Biochemist: The target is the sigma 54 modulation protein / S30EA ribosomal protein from Tepidiphilus.

Target sequence: MKLELVCEGQTCHEIDKEELANRFSGAIRRFRDRVTWARVKLVDVRDETGAWAKRCVVQMRLRQRPQVVFAVTERVAQLAVERAVKRVQRVLERRFARPQTMPLPA

Starting nanobody, numbered sequentially: EVQLVESGGGLVQPGGSLTLSCAASGFTFSDSVFAWYRQAPGKKRELVAYILPSGFIFYMDSVKGRFTISRDNAKNSVYLQMNSLRAEDTAVYYCAKLARGDDDNSASSTDYWGQGTLVTVSS

The two are predicted to dock like this:
């Protein structure tokens, strides 16, 4: 499993890349044999009110499953990352940790 | 209604210290994201520090080691301890409750601001 972390703009000054990589690697750890590649990108964006915000975009390529792409937008980078990490965990649990007696998830 | 009231600004000499307070009401304090911003004359408002409900804290580089943000959930208050003040710290300081991203937020989500408190660092 390969993890890329990319930041652009002023967001780079709010983050510690090594700490972020550790957080995302930890979130994927239980499923690392099923996640072939992951990319986390942090960018500055304007929201609908014109105010600056931070967007954390996550892309994960999965073995034998469609890839996952999502984004979390918050006013501050740390919160966007924290929510994105939780969402990674939730998505991987839904895709791979479901009980054997349940129908295949959609 | 959401209210944020800053206090503690004033005139201070270089190298001095000042504590800003922000009293909050009208919303759930303990799960909110708070920040201090400042705006110097003729400049854009800039982030100084923020504090998350988790306890995570961020400081801009120019204030690291000199300023300390904190929150007191029992008093619904946010603080900014400013030490080793410099002339370039002169600004109106604003307390803010930052908007949260929400999966079902169909209406505009907005930050809330106090009225500001002036800090002047001058001999």
């Amino acid at each position: 499993m390969k993890l890329e972390l990319v930041c652009e703009g002023q967001t780079c000054h709010e983050i510690d890349k090594e700490e972020l990589a550790n957080r995302f690697s930890g979130a994927i750890r239980r499923f690392r044999d099923r996640v072939t590649w992951a990319r986390v990108k942090l960018v500055d964006v304007r929201d609908e009110t014109g105010a600056w915000a931070k967007r954390c975009v996550v892309q994960m390529r999965l073995r034998q499953r469609p890839q996952v792409v999502f984004a979390v937008t918050e006013r501050v980078a740390q919160l966007a990352v924290e929510r994105a990490v939780k969402r990674v965990q939730r998505v991987l649990e839904r895709r791979f940790a479901r009980p054997q007696t349940m129908p295949l998830p959609a | 209604e959401v209210q944020l009231v800053e206090s503690g600004g004033g005139l201070v000499q270089p190298g001095g210290s000042l504590t800003l307070s922000c009293a909050a009401s009208g919303f759930t304090f303990s799960d909110s994201v708070f920040a201090w911003y400042r705006q110097a004359p003729g400049k854009k408002r800039e982030l100084v520090a923020y504090i998350l409900p988790s306890g995570f804290i961020f400081y801009m580089d120019s204030v690291k080691g000199r300023f300390t943000i904190s929150r007191d959930n029992a008093k619904n208050s946010v603080y900014l301890q400013m030490n080793s003040l410099r002339a370039e710290d002169t600004a109106v300081y604003y307390c803010a409750k930052l908007a949260r991203g929400d999966d079902d937020n169909s209406a505009s989500s907005t930050d809330y601001w106090g009225q500001g408190t002036l800090v002047t660092v001058s001999s």

Structural biologist: All structures and binding effects here are predicted by computation, not measured.

Biochemist: How does the nanobody fare with L98S+D103G?

Structural biologist: L98 rests against target R75, and D103 forms a salt bridge with target R83. The mutant ranks far lower than the starting design, our reference. It has no reliable pose, and losing either contact could be responsible.

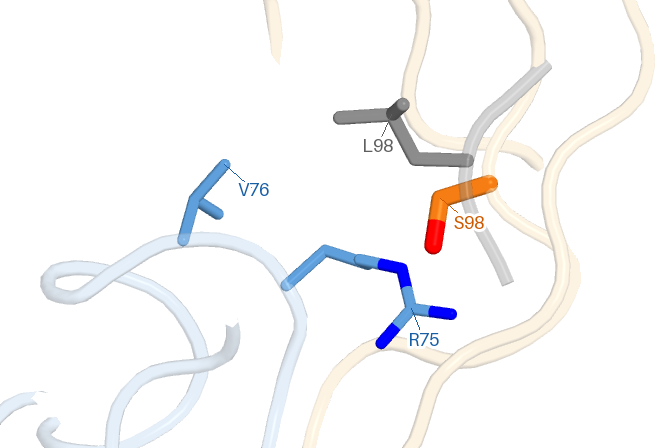
L98S is overlaid on the reference pose near target R75 and V76, with the old side chain gray, the new one orange and target residues blue. Each close-up shows one of several predicted models, with close polar atoms joined by dashes; some don't hold up in repeat predictions, and the text doesn't count them.

Biochemist: What about F56D+D111Q?

Structural biologist: F56 lies against target Q78, while D111 contacts target R75 and pairs with its charge. The calculation strongly disfavors this mutant and cannot place it confidently. Neutral glutamine cannot keep the salt bridge, a plausible cost, though F56D may contribute.

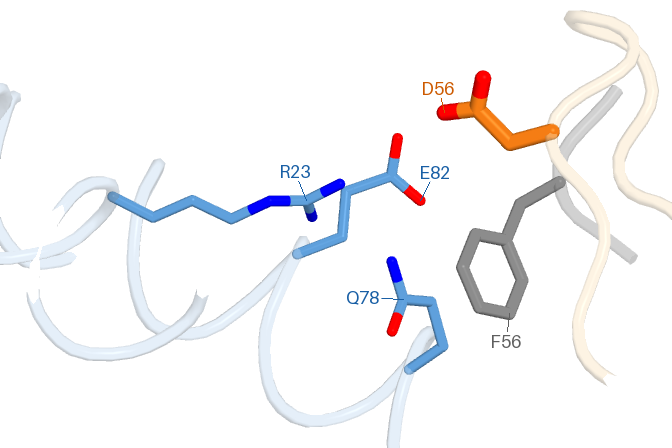
F56D is shown with target R23, Q78 and E82.

Biochemist: And S54R+D111R?

Structural biologist: S54 grazes target E82, and D111 pairs with target R75. Binding is much less likely, by the model, and no clear pose emerges. R111 would probably repel that arginine, but its effect is not isolated.

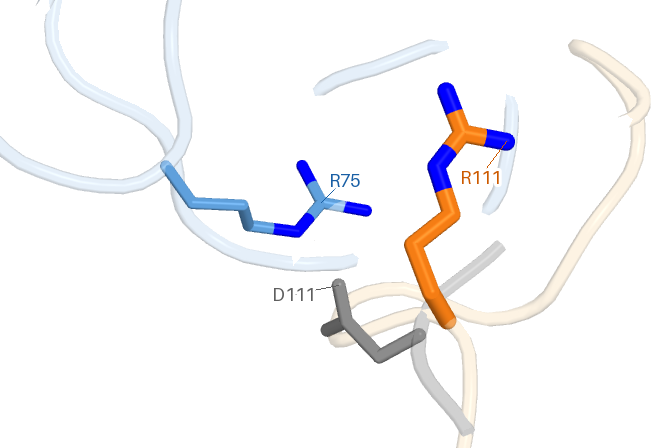
D111R is overlaid on the reference pose beside target R75.

Biochemist: What does L98Q+D111E do?

Structural biologist: Both original residues meet target R75. The pair is predicted to impair binding severely, leaving no dependable pose. Glutamate keeps the charge, so its extra length, the polar replacement for leucine, or both may be at fault.

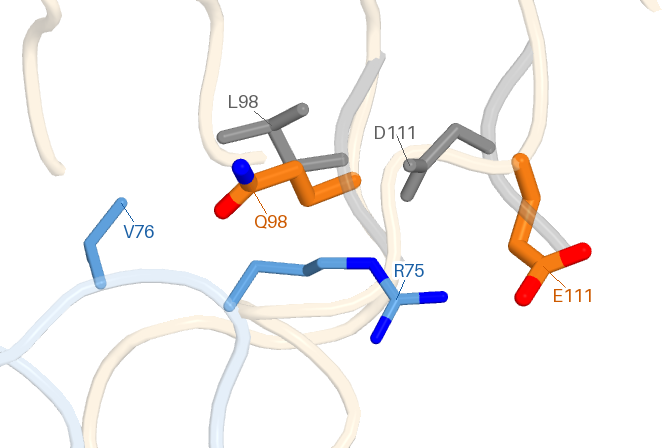
L98Q+D111E is overlaid on the reference pose near target R75 and V76.

Biochemist: And L52R alone?

Structural biologist: L52 nestles against Q78 and L79 on a target helix. This mutant ranks far lower. Its placement is uncertain, but a long, charged side chain probably suits that leucine-to-leucine contact poorly.

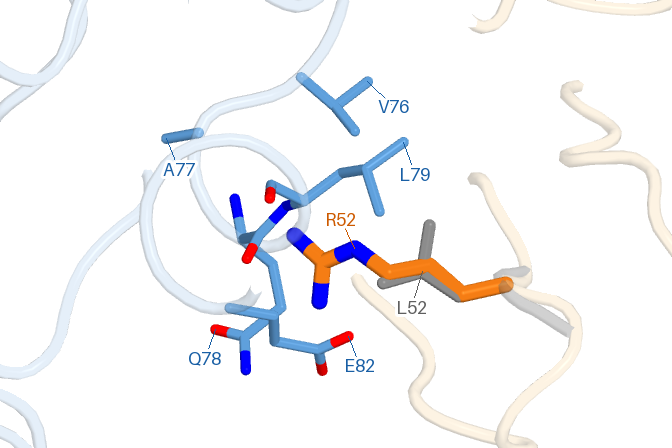
L52R is overlaid on the reference pose near target Q78, L79 and E82.

Biochemist: How about L52E+F58P?

Structural biologist: L52 sits on that helix, and F58 leans on target E14. The mutant is heavily disfavored by the calculation, with no trustworthy pose. Charge at 52 may again be unwelcome, and proline could also distort the binder's backbone.

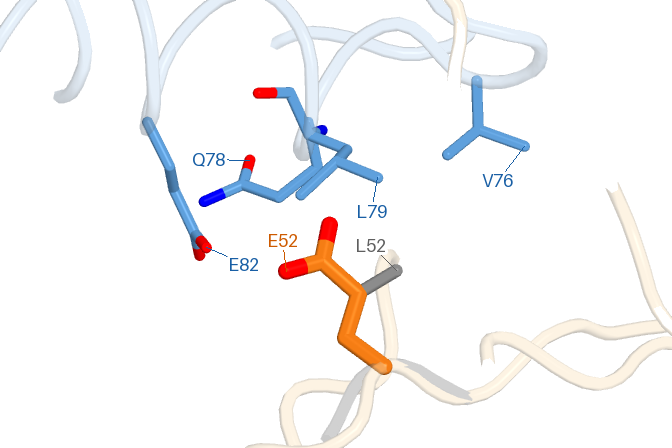
L52E is overlaid on the reference pose near target Q78, L79 and E82.

Biochemist: What happens with Y50H+S54Y?

Structural biologist: Y50 hydrogen-bonds to target E14 and contacts target V76 and Q78, while S54 skims target E82. The model finds binding far less likely and settles on no pose. Histidine may fall short of E14, or tyrosine may crowd position 54.

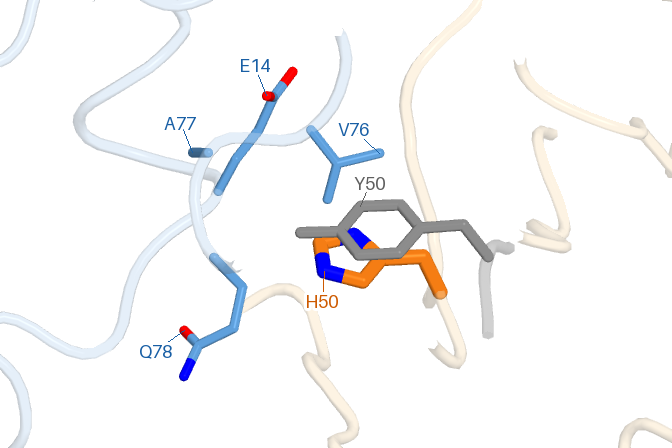
Y50H is shown with target E14, V76 and Q78.

Biochemist: And F58Y+A99G?

Structural biologist: F58 contacts target E14, and A99 contacts target R75. The mutant ranks about level, so the reference stays. Y58 keeps the E14 contact, while G99 only brushes target E74. Both changes may be minor, or they may offset each other.

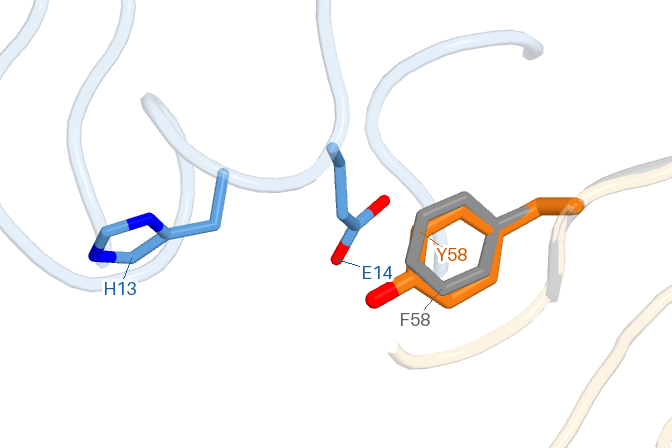
F58Y is shown with target H13 and E14.

Biochemist: What about G101L+S109R?

Structural biologist: G101 makes a backbone hydrogen bond to target E74, and S109 lightly touches target R75. The pair is predicted to improve binding and becomes the reference. L101 keeps the bond and adds packing against target T73, E74 and R75, while R109 remains peripheral. That packing may help, but so might a stiffer loop or the arginine.

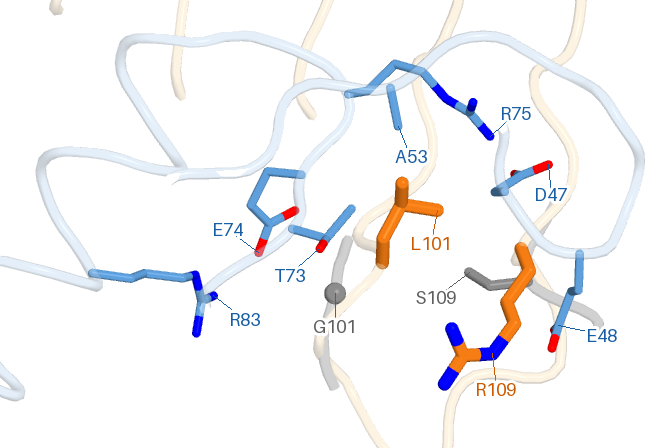
G101L+S109R is shown with target T73, E74 and R75.

Biochemist: From there, what does L98Y+L101Y do?

Structural biologist: L98 meets target R75, and L101 lies along target T73 to R75. This mutant ranks lower. Y98 contacts target R75 and V76, Y101 hydrogen-bonds to target D47, and binder S54 and R100 gain polar contacts. However, Y50 loses its hold on target Q78, and F58 leaves target E14. The larger rings may shift the binder at the expense of those CDR2 contacts.

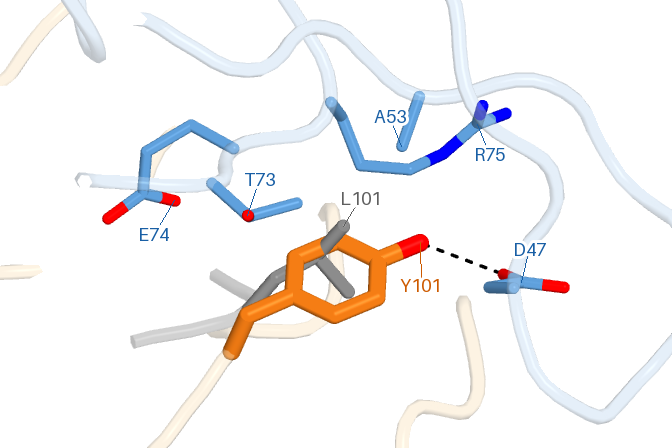
L101Y is shown with target D47, A53, T73 and E74.

Biochemist: And L101H+D102H?

Structural biologist: L101 covers that same stretch, while D102 only skirts target V72, T73, E74 and R83. Predicted binding is essentially unchanged, and the reference stands. H101 loses the packing but retains the backbone bond to E74, and H102 makes little contact. Leucine itself therefore seems dispensable at 101.

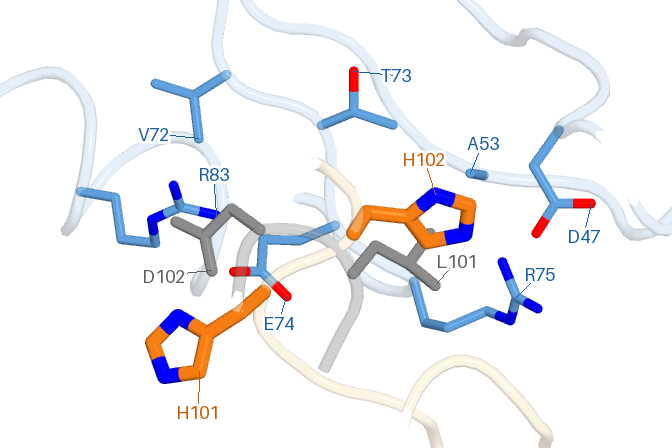
L101H+D102H is shown with target T73, E74, R75 and R83.

Biochemist: What about D102G by itself?

Structural biologist: D102 has just those glancing contacts. The calculation is indifferent, so the substitution is not kept. Glycine also hardly engages the target, suggesting that this side chain contributes little.

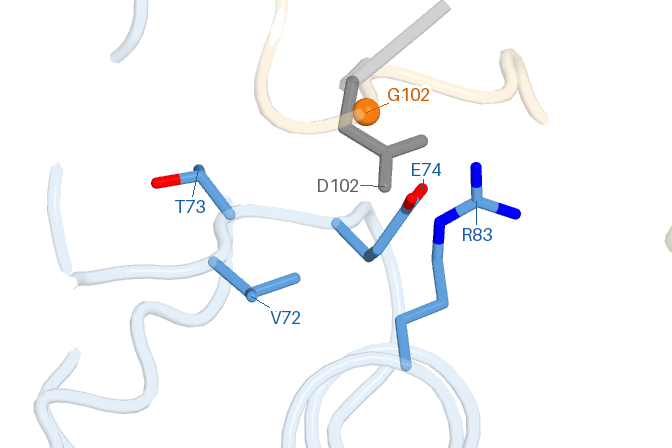
D102G is shown with target V72, T73, E74 and R83.

Biochemist: And F58Y by itself?

Structural biologist: F58 rests on target E14. This mutant is favored by the calculation and becomes the reference. Y58 preserves that contact, and binder S54 gains a hydrogen bond to target E82, perhaps through a small repositioning. Earlier, A99G or the different CDR3 background may have masked the benefit.

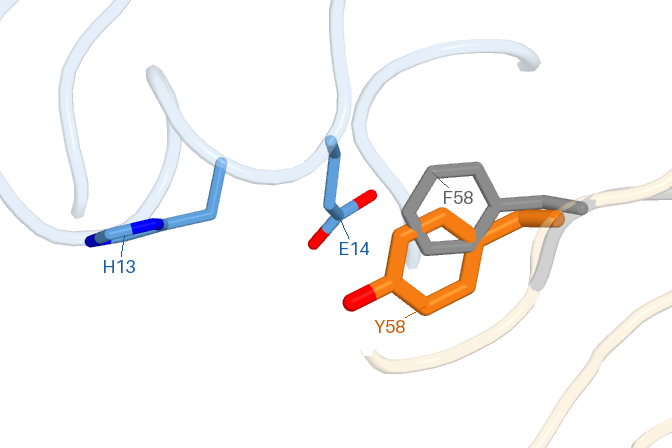
F58Y is shown beside target H13 and E14.

Biochemist: How does Y58K+L98P fare?

Structural biologist: Y58 contacts target E14, and L98 contacts target R75. The mutant ranks far lower, without a convincing pose. Lysine removes the aromatic surface and proline may reshape CDR3, so either could explain it.

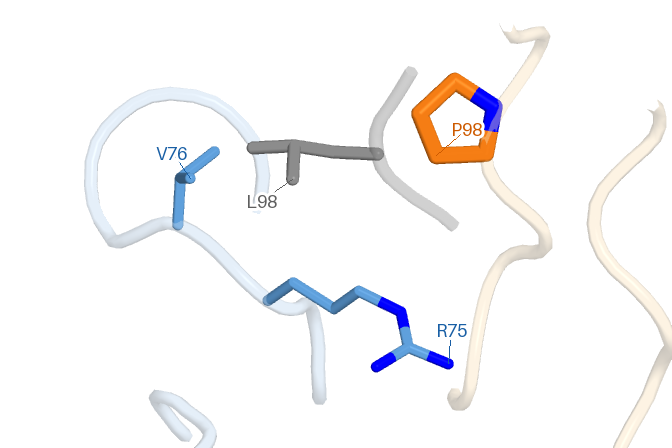
L98P is shown with target R75 and V76.

Biochemist: What about F56A+T110R?

Structural biologist: F56 lies against target Q78, while T110 has no persistent target contact. The mutant is more likely to bind, by the model, and both substitutions join the reference. A56 scarcely reaches Q78, and R110 has no steady partner. Elsewhere, binder I57 and D102 gain backbone hydrogen bonds to target Q78 and E74, respectively, and Y50 adds packing against target E14. A smaller residue at 56 may let the backbone approach, though neither substitution can be credited alone.

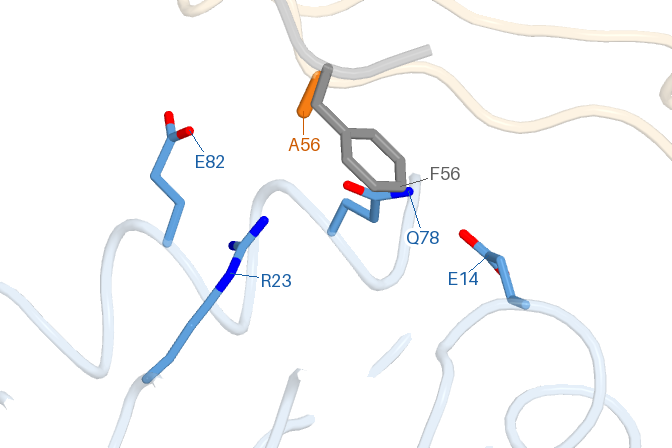
F56A is shown with target E14, R23, Q78 and E82.

Biochemist: And R100Y?

Structural biologist: R100 sits near target R83, another positive charge. The mutant ranks about the same, leaving the reference in place. Y100 settles against target L79, but binder D103 loses its salt bridge to R83, so gain and loss may cancel.

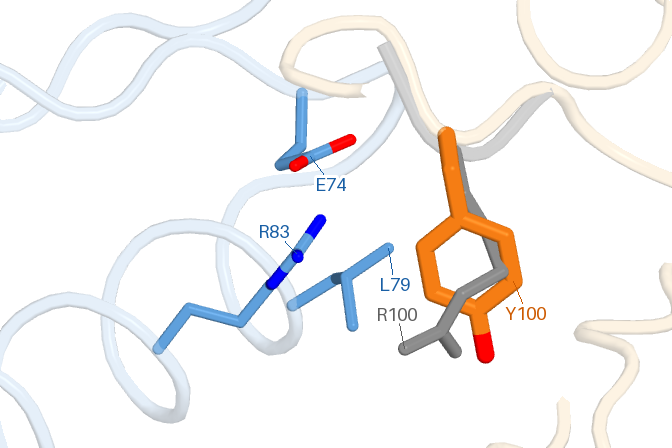
R100Y is shown with target E74, L79 and R83.

Biochemist: Which design comes out best overall?

Structural biologist: The one carrying F56A+F58Y+G101L+S109R+T110R. It ranks far higher than the start, and its interface is confidently predicted.

Final sequence: EVQLVESGGGLVQPGGSLTLSCAASGFTFSDSVFAWYRQAPGKKRELVAYILPSGAIYYMDSVKGRFTISRDNAKNSVYLQMNSLRAEDTAVYYCAKLARLDDDNSASRRDYWGQGTLVTVSS

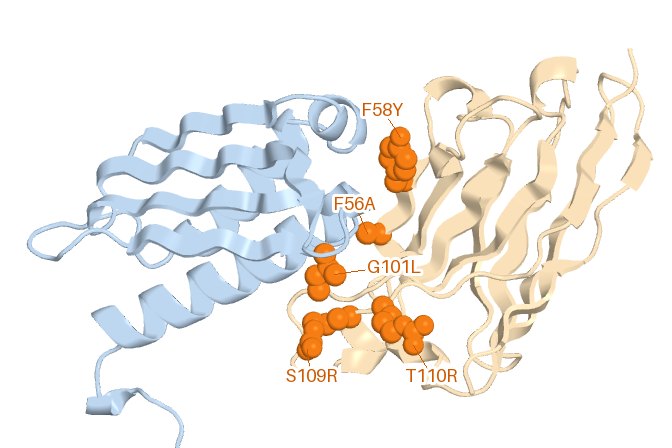
The final complex has the target in pale blue and the binder in pale orange, with side chains that differ from the start as orange spheres.

Biochemist: So what does this target want from a binder?

Structural biologist: The predictions favor two contact patches. In CDR2, tyrosines at 50 and 58 meet target E14, leucine at 52 lies against target Q78 and L79, and serine at 54 hydrogen-bonds to target E82. Position 56 can be small, with the backbone of 57 bonding to Q78.

In CDR3, they favor leucine at 98 and aspartate at 111 around target R75, with aspartate at 103 facing target R83. The backbone at 101 and 102 bonds to target E74, and those positions allow more side-chain variety.

The clearest thing to avoid is charge at 52. Replacing Y50, L98 or D111 also looks risky, although that evidence comes only from paired substitutions. Bulky additions to one patch appear unhelpful when they cost contacts in the other.